Scientist: The target is the large ribosomal subunit protein bL17 from Buchnera aphidicola, and the binder is an antibody Fv.

The target sequence is: MRHRKIGRRFNKSATHVKAMLKNMVCSLFRYEMIKTTVSKAKELRRVAEPLITCAKIDSVANRRLVFSRIRDNKIVFKLFRDLGPHFLGQFGGYTRILRCGFRSGDQAPMAYIQLINRVKNKKELVYKK

The starting design is: VH: QVQLQESGPGLVKPSETLSLTCTVSGFSLTDINMHWVRQAPGKGLEWLGVINNEGGTHYNTPFTSRLTISVDTSKNQFSLKLSSVTAADTAVYYCARGLGGGPSHWGQGTLVTVSS VL: EIVLTQSPDFQSVTPKEKVTITCRASQSISKYVHWYQQKPDQSPKLLIKHSSELLSGIPSRFSGSGSGTDFTLTINSLEAEDAATYYCQQLVSKPVTFGQGTKLEIK

A model of the two together, with the target as the first chain:
Amino acid sequence: MRHRKIGRRFNKSATHVKAMLKNMVCSLFRYEMIKTTVSKAKELRRVAEPLITCAKIDSVANRRLVFSRIRDNKIVFKLFRDLGPHFLGQFGGYTRILRCGFRSGDQAPMAYIQLINRVKNKKELVYKK
Amino acid sequence: QVQLQESGPGLVKPSETLSLTCTVSGFSLTDINMHWVRQAPGKGLEWLGVINNEGGTHYNTPFTSRLTISVDTSKNQFSLKLSSVTAADTAVYYCARGLGGGPSHWGQGTLVTVSS
Amino acid sequence: EIVLTQSPDFQSVTPKEKVTITCRASQSISKYVHWYQQKPDQSPKLLIKHSSELLSGIPSRFSGSGSGTDFTLTINSLEAEDAATYYCQQLVSKPVTFGQGTKLEIK
């Protein structure tokens, strides 16, 4: 049953994959933790971390570069005002991927991807007693 | 309370490996990056490298072939190894905790002298 | 590599005077300069982060300003315990770099 793939896997969906990654990047920066497949989490990290590095220097050129990639003004603002400055002195490794089992149906390996060091002391004990 | 304490031999012979340990308390090693910085006697501060929360390391260019930074979470320790040392490596060595915006808490430092 | 150049290298200053130390970066680093004080035989102590944010417990006579490439640390009324070496630092890009230091002596 093993047939040679014709490379059709990525041809027609490349634009859709790009749009999906842009939306996921915005979600990651907005919510700072999201759940997805391990493979998508790894791709998301490769897209998201250079944007954080770029946001360490707030310039017109860097804002234009970041906006060209994610096209969401609220997220660009958060990147340059909060996320970039937060990660000064750290070079890569702004995210953590935590495996969290398998998706029902297709058994895709799942993970959380989160921004690190965003909750000082981790004392958010939810008060829903 | 955050505490950092460097330890290791005060004297190392040329061509040998300098090995230092930074013992930490008062914070979680899983959420923190750690820097190593040194200062030759009478000289300025020189950044050596950093280890991030994923175990990824970044070294200052002159040290990339000689420097290893590692973490042992079971012992609450960060380690530095610098191979093939010379007299130019004589310095006070500091570990420092990064907490958004770079190193903000420093250990007291430990002097390492490289001499025959 | 981003080079930080401090001025002056050394200054002898009368108590109660105002002291200004400058730090010039070889390229723009926005406001992301830290200032450290190091007294003899002590580790560096962070005074100011992000050019102008004074840390808790640091006397209000210390202040910082600047953005882009030119930054200053100011001590408005110098006290005897302020005799130390002062360093600026950037963390925007690797390698992390420090200025060469400015040594202040008090008469």

With each chain numbered sequentially, how does the antibody sit?

Colleague: All structures and binding outcomes here are predictions from modeled complexes, not measurements. Both antibody chains gather around the target loop from L88 to F91. VH also reaches target R45, R96, I116 and N117, while VL lies against target K56, I57 and P85.

Scientist: The first round is VH N52Y/N53S. VH N52 skims target Q90 through G93, and VH N53 rests on target I116. What is the expected outcome?

Colleague: Probably little change in binding, so the start remains the running best. The tyrosine meets target Q90 and hydrogen-bonds to the target F91 backbone, while the serine has no steady partner. Gains and losses may cancel.

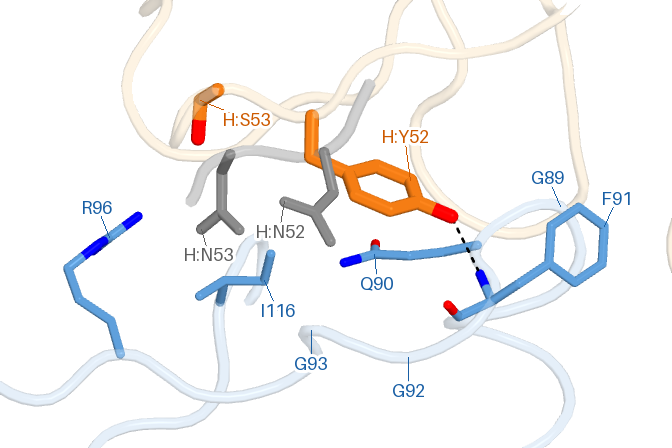
VH N52Y/N53S near target Q90, F91 and I116, with old side chains gray, new ones orange and target residues blue. In every panel, a dashed line is a polar contact in that particular model; the text counts only contacts that most of the models share.

Scientist: Next is VH E54D with VL L91T. The glutamate forms a salt bridge with target R45, and the leucine covers target L88 and G89. Does the pair improve binding, or is it a liability?

Colleague: It improves predicted binding and becomes the running best. The shorter aspartate gives up the bridge, the threonine hydrogen-bonds to the target G89 backbone, and VH N52 gains a bond to the target G92 backbone. These bonds may help, but neither edit can be credited alone.

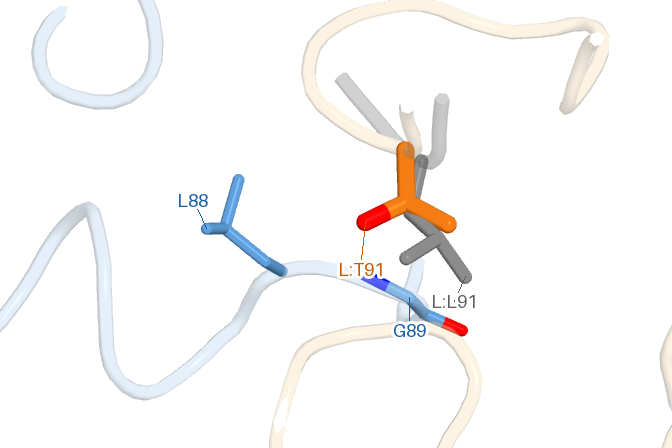
VL L91T beside target L88 and G89.

Scientist: Evaluate VH N52V with VL K94Y. The asparagine bonds to the backbone of target F91 and G92, and the lysine lies against that phenylalanine. Better, worse or equivalent?

Colleague: A far worse binder by prediction, so both are dropped. The variant can't be placed reliably, leaving its contacts unknown. Valine's side chain cannot hydrogen-bond, which may matter, though the bulky tyrosine could also be responsible.

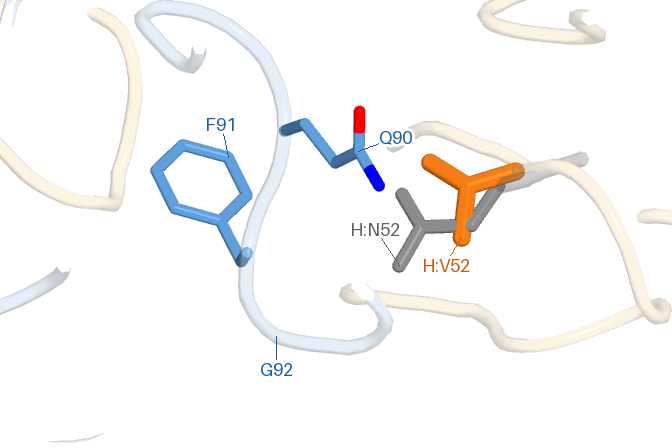
VH N52V, overlaid on the earlier design's pose, with target Q90, F91 and G92.

Scientist: Classify the effect of VH H35N with VL S30R on affinity. The histidine sits against target G89 and bonds to its backbone; the serine bonds to the target D58 backbone.

Colleague: Detrimental in the model, so the running best stands. Neither replacement holds a steady contact, and the binder also loses a bond to target Q90 and packing against target I57. Losing anchors on both chains probably explains it.

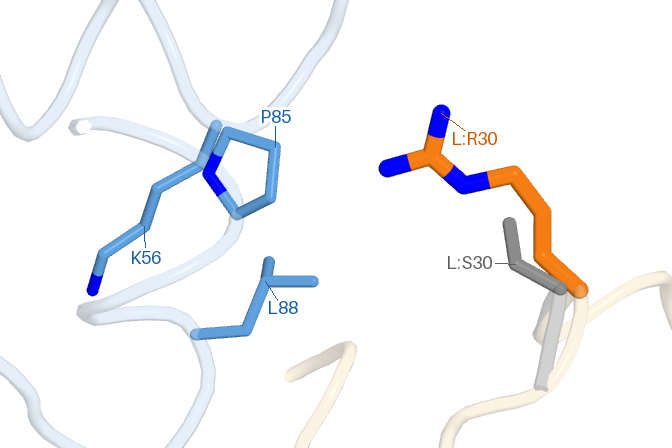
VL S30R with target K56, P85 and L88, the old binder overlaid on the new pose.

Scientist: Explain what VL Y32A does to binding. The tyrosine lies across target P85 and L88.

Colleague: It enhances predicted binding and is carried forward. Alanine still touches target L88. VL H50 now settles against target P85 and bonds to its backbone, while VL T91 gains a backbone bond with target G89. Removing the ring seems to let its neighbors fit more closely.

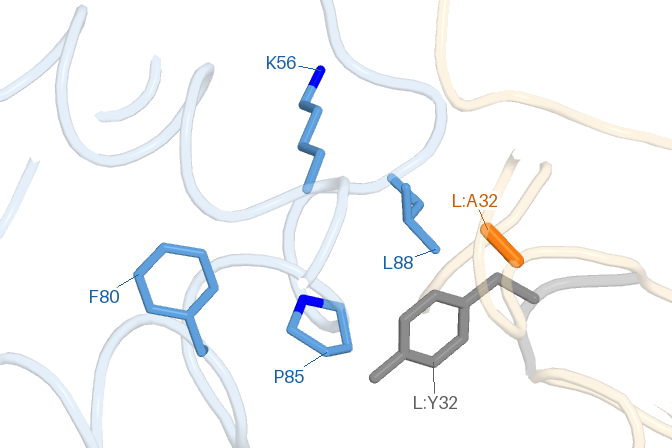
VL Y32A among target K56, F80, P85 and L88.

Scientist: What should we expect from VH D54E? The aspartate only grazes target G93.

Colleague: Probably greatly diminished binding, so aspartate stays. Glutamate regains the bridge to target R45 but comes close to target E49, and VL T91 loses its backbone-to-backbone bond with target G89. Repulsion between the acids and that lost bond may outweigh the bridge.

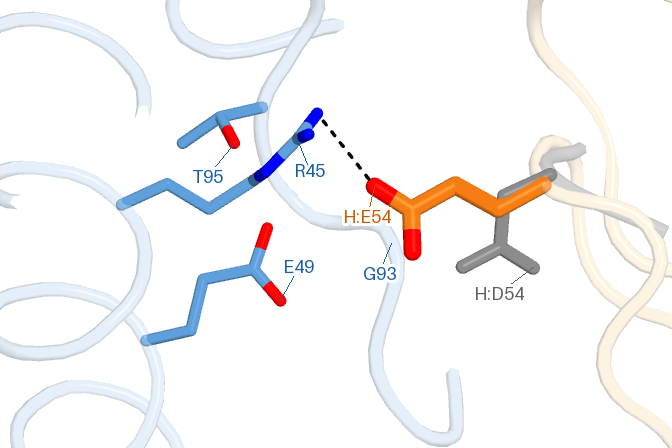
VH D54E near target R45, E49 and G93.

Scientist: Now VH D54E/G98L, from that same aspartate and a glycine with no steady target contact. Improvement or liability?

Colleague: A predicted improvement, and both join the running best. Glutamate again sits by target R45 and E49, now also pressing on target G93. Since it hurts alone, the leucine makes the difference, despite only brushing target L88 and G89. Its effect is probably indirect: VH N33 and VH H35 pick up contacts with target F91 as VH H58 lets go.

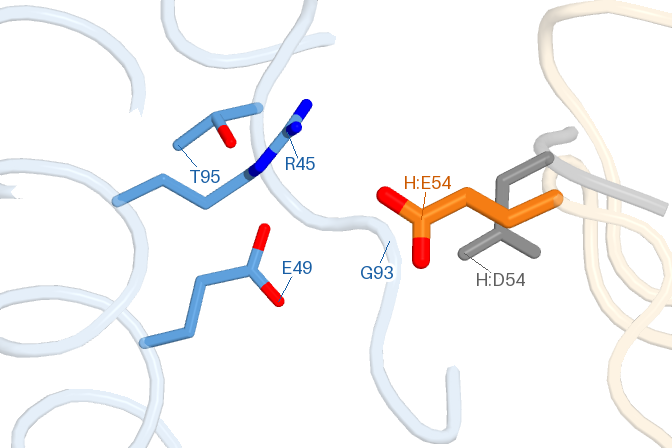
VH D54E with target R45, E49, G93 and T95.

Scientist: How does VL S30T compare with the running best? Here the serine only skirts target K56, I57 and D58.

Colleague: It's predicted to be a worse binder, so serine stays. Threonine lies more closely against target I57 and D58, so the contacts don't explain the loss.

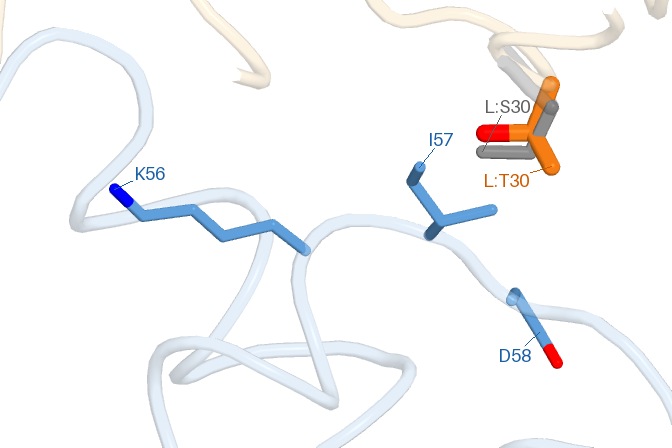
VL S30T beside target K56, I57 and D58.

Scientist: Take VL S28A/T91L. The serine grazes target I57, while the threonine holds target G89 through both side chain and backbone. Enhancing, neutral or detrimental?

Colleague: Enhancing for computed affinity, and both are kept. Alanine remains peripheral, while leucine retains the backbone bond and covers target L88 as well as G89. That hydrophobic contact plausibly helps, although the edits aren't separated and VH contacts with target R96 and N117 also change.

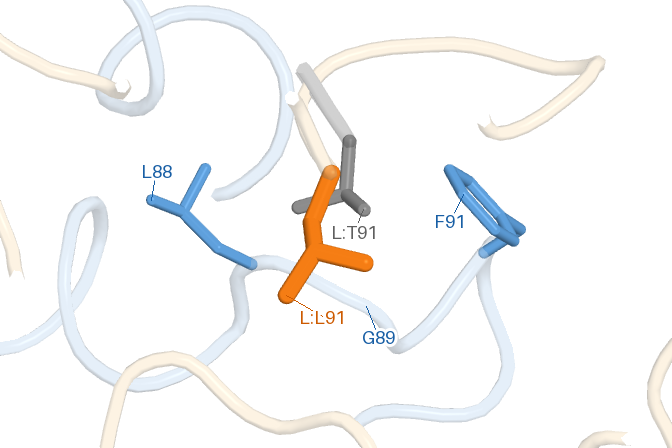
VL T91L with target L88, G89 and F91.

Scientist: What does VH N53T with VL S30I do? The asparagine rests on target I116, and the serine now touches target D58 and bonds to its backbone.

Colleague: It impairs modeled binding, and neither is kept. Threonine scarcely reaches target I116, and isoleucine trades the serine's contacts for packing against target I57. Either loss could be responsible.

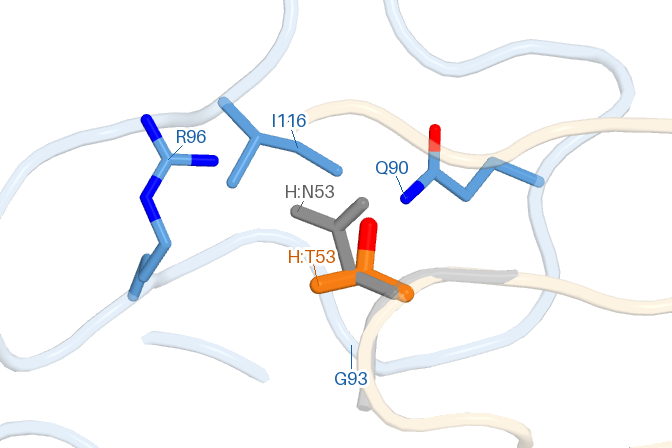
VH N53T near target Q90, G93 and I116.

Scientist: What is expected of VH G102P with VL S93V? The glycine has no steady target partner at this point, and the serine just brushes target F91.

Colleague: Probably diminished binding, leaving the running best unchanged. Neither replacement adds contact, and VH D31 loses its bond to the target N117 backbone. Proline may constrain the loop unfavorably, but the local contacts give no clear reason.

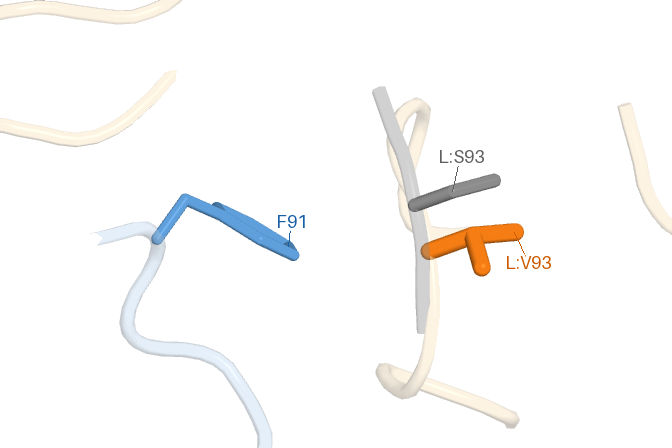
VL S93V beside target F91.

Scientist: Does VL L91A help or hurt? The leucine covers target L88 and G89 and shares a backbone bond with the latter.

Colleague: It's a predicted liability, so leucine stays. Alanine keeps the bond but loses the packing, which suggests the side chain itself contributes.

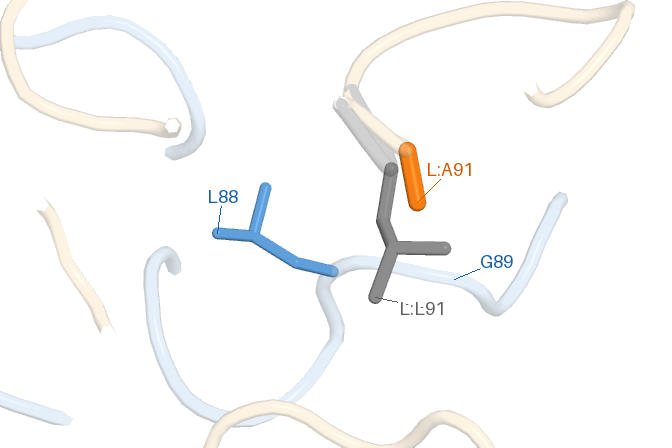
VL L91A beside target L88 and G89.

Scientist: Evaluate VH H35L with VL S30K. The histidine touches target G89 and the serine target D58, each bonding to its partner's backbone.

Colleague: A far worse binder in the model, and the pair is discarded. Lysine forms a salt bridge with target D58, but leucine finds no steady contact. The pose shifts, and bonds to target R96 and N117 disappear. The histidine may help position the antibody, though it isn't tested alone.

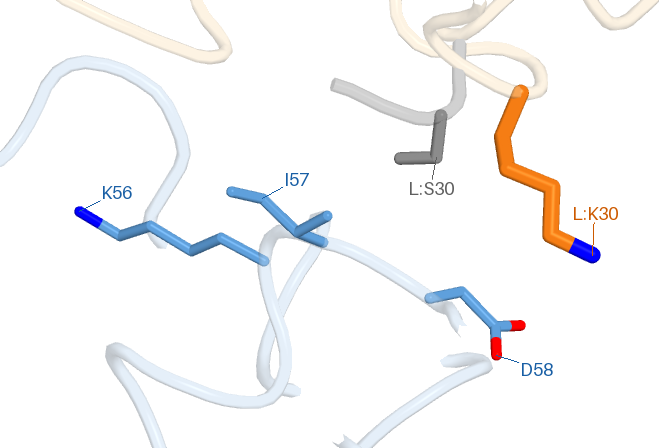
VL S30K near target K56, I57 and D58.

Scientist: How would you classify VH N53Y with VL V92Y? The asparagine lies against target I116, and the valine against target I57.

Colleague: Detrimental to predicted affinity, so neither is adopted. The VH tyrosine adds target R96 and a bond to the target T95 backbone; the VL tyrosine adds target K56 and L88. However, the bridge to target R45 and bonds to target F91 and D58 are lost. The rings may displace useful polar contacts.

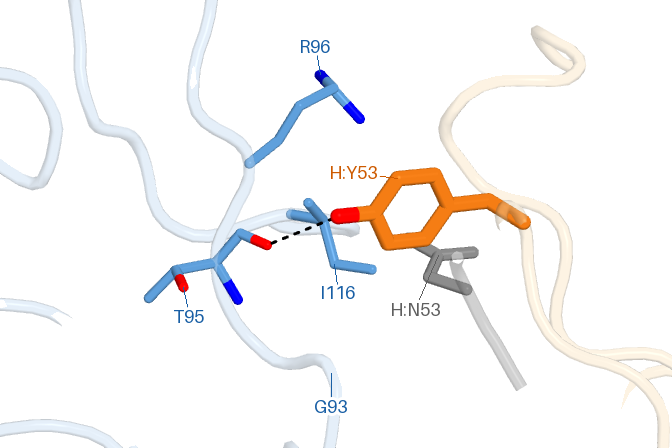
VH N53Y among target T95, R96 and I116.

Scientist: Which design is best overall?

Colleague: The one carrying VH G98L and VL S28A/Y32A, with VH E54 and VL L91 restored. It is predicted to bind far better than the start, with a confidently modeled interface.

Its sequence is: VH: QVQLQESGPGLVKPSETLSLTCTVSGFSLTDINMHWVRQAPGKGLEWLGVINNEGGTHYNTPFTSRLTISVDTSKNQFSLKLSSVTAADTAVYYCARLLGGGPSHWGQGTLVTVSS VL: EIVLTQSPDFQSVTPKEKVTITCRASQAISKAVHWYQQKPDQSPKLLIKHSSELLSGIPSRFSGSGSGTDFTLTINSLEAEDAATYYCQQLVSKPVTFGQGTKLEIK

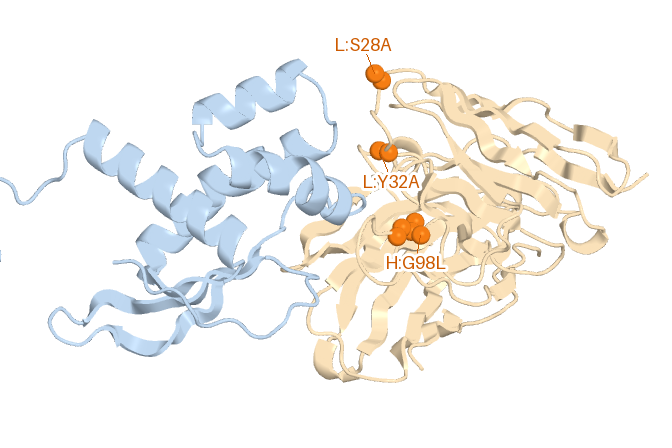
The final complex, target pale blue and binder pale orange, with side chains that differ from the start as orange spheres.

Scientist: So what does this target want from a binder?

Colleague: The predictions favor a close fit around the target loop from L88 to F91. Polar VH N33, VH H35 and VH N52 bond to its backbone, while hydrophobic VL L91 covers target L88, and VH V50 and VL V96 meet target F91. Nearby, VH D31 pairs with target R96.

They also favor small residues at the VL edge, alanine at 32 and serine at 30. Glutamate at VH 54 reaches target R45 but risks repulsion from target E49, and its return is favored only alongside VH L98.

They argue against enlarging VL S30 or trimming VL L91 to alanine. Paired edits also suggest caution about replacing VH H35 or putting rings at both VH 53 and VL 92, where added contact comes at the cost of existing polar bonds.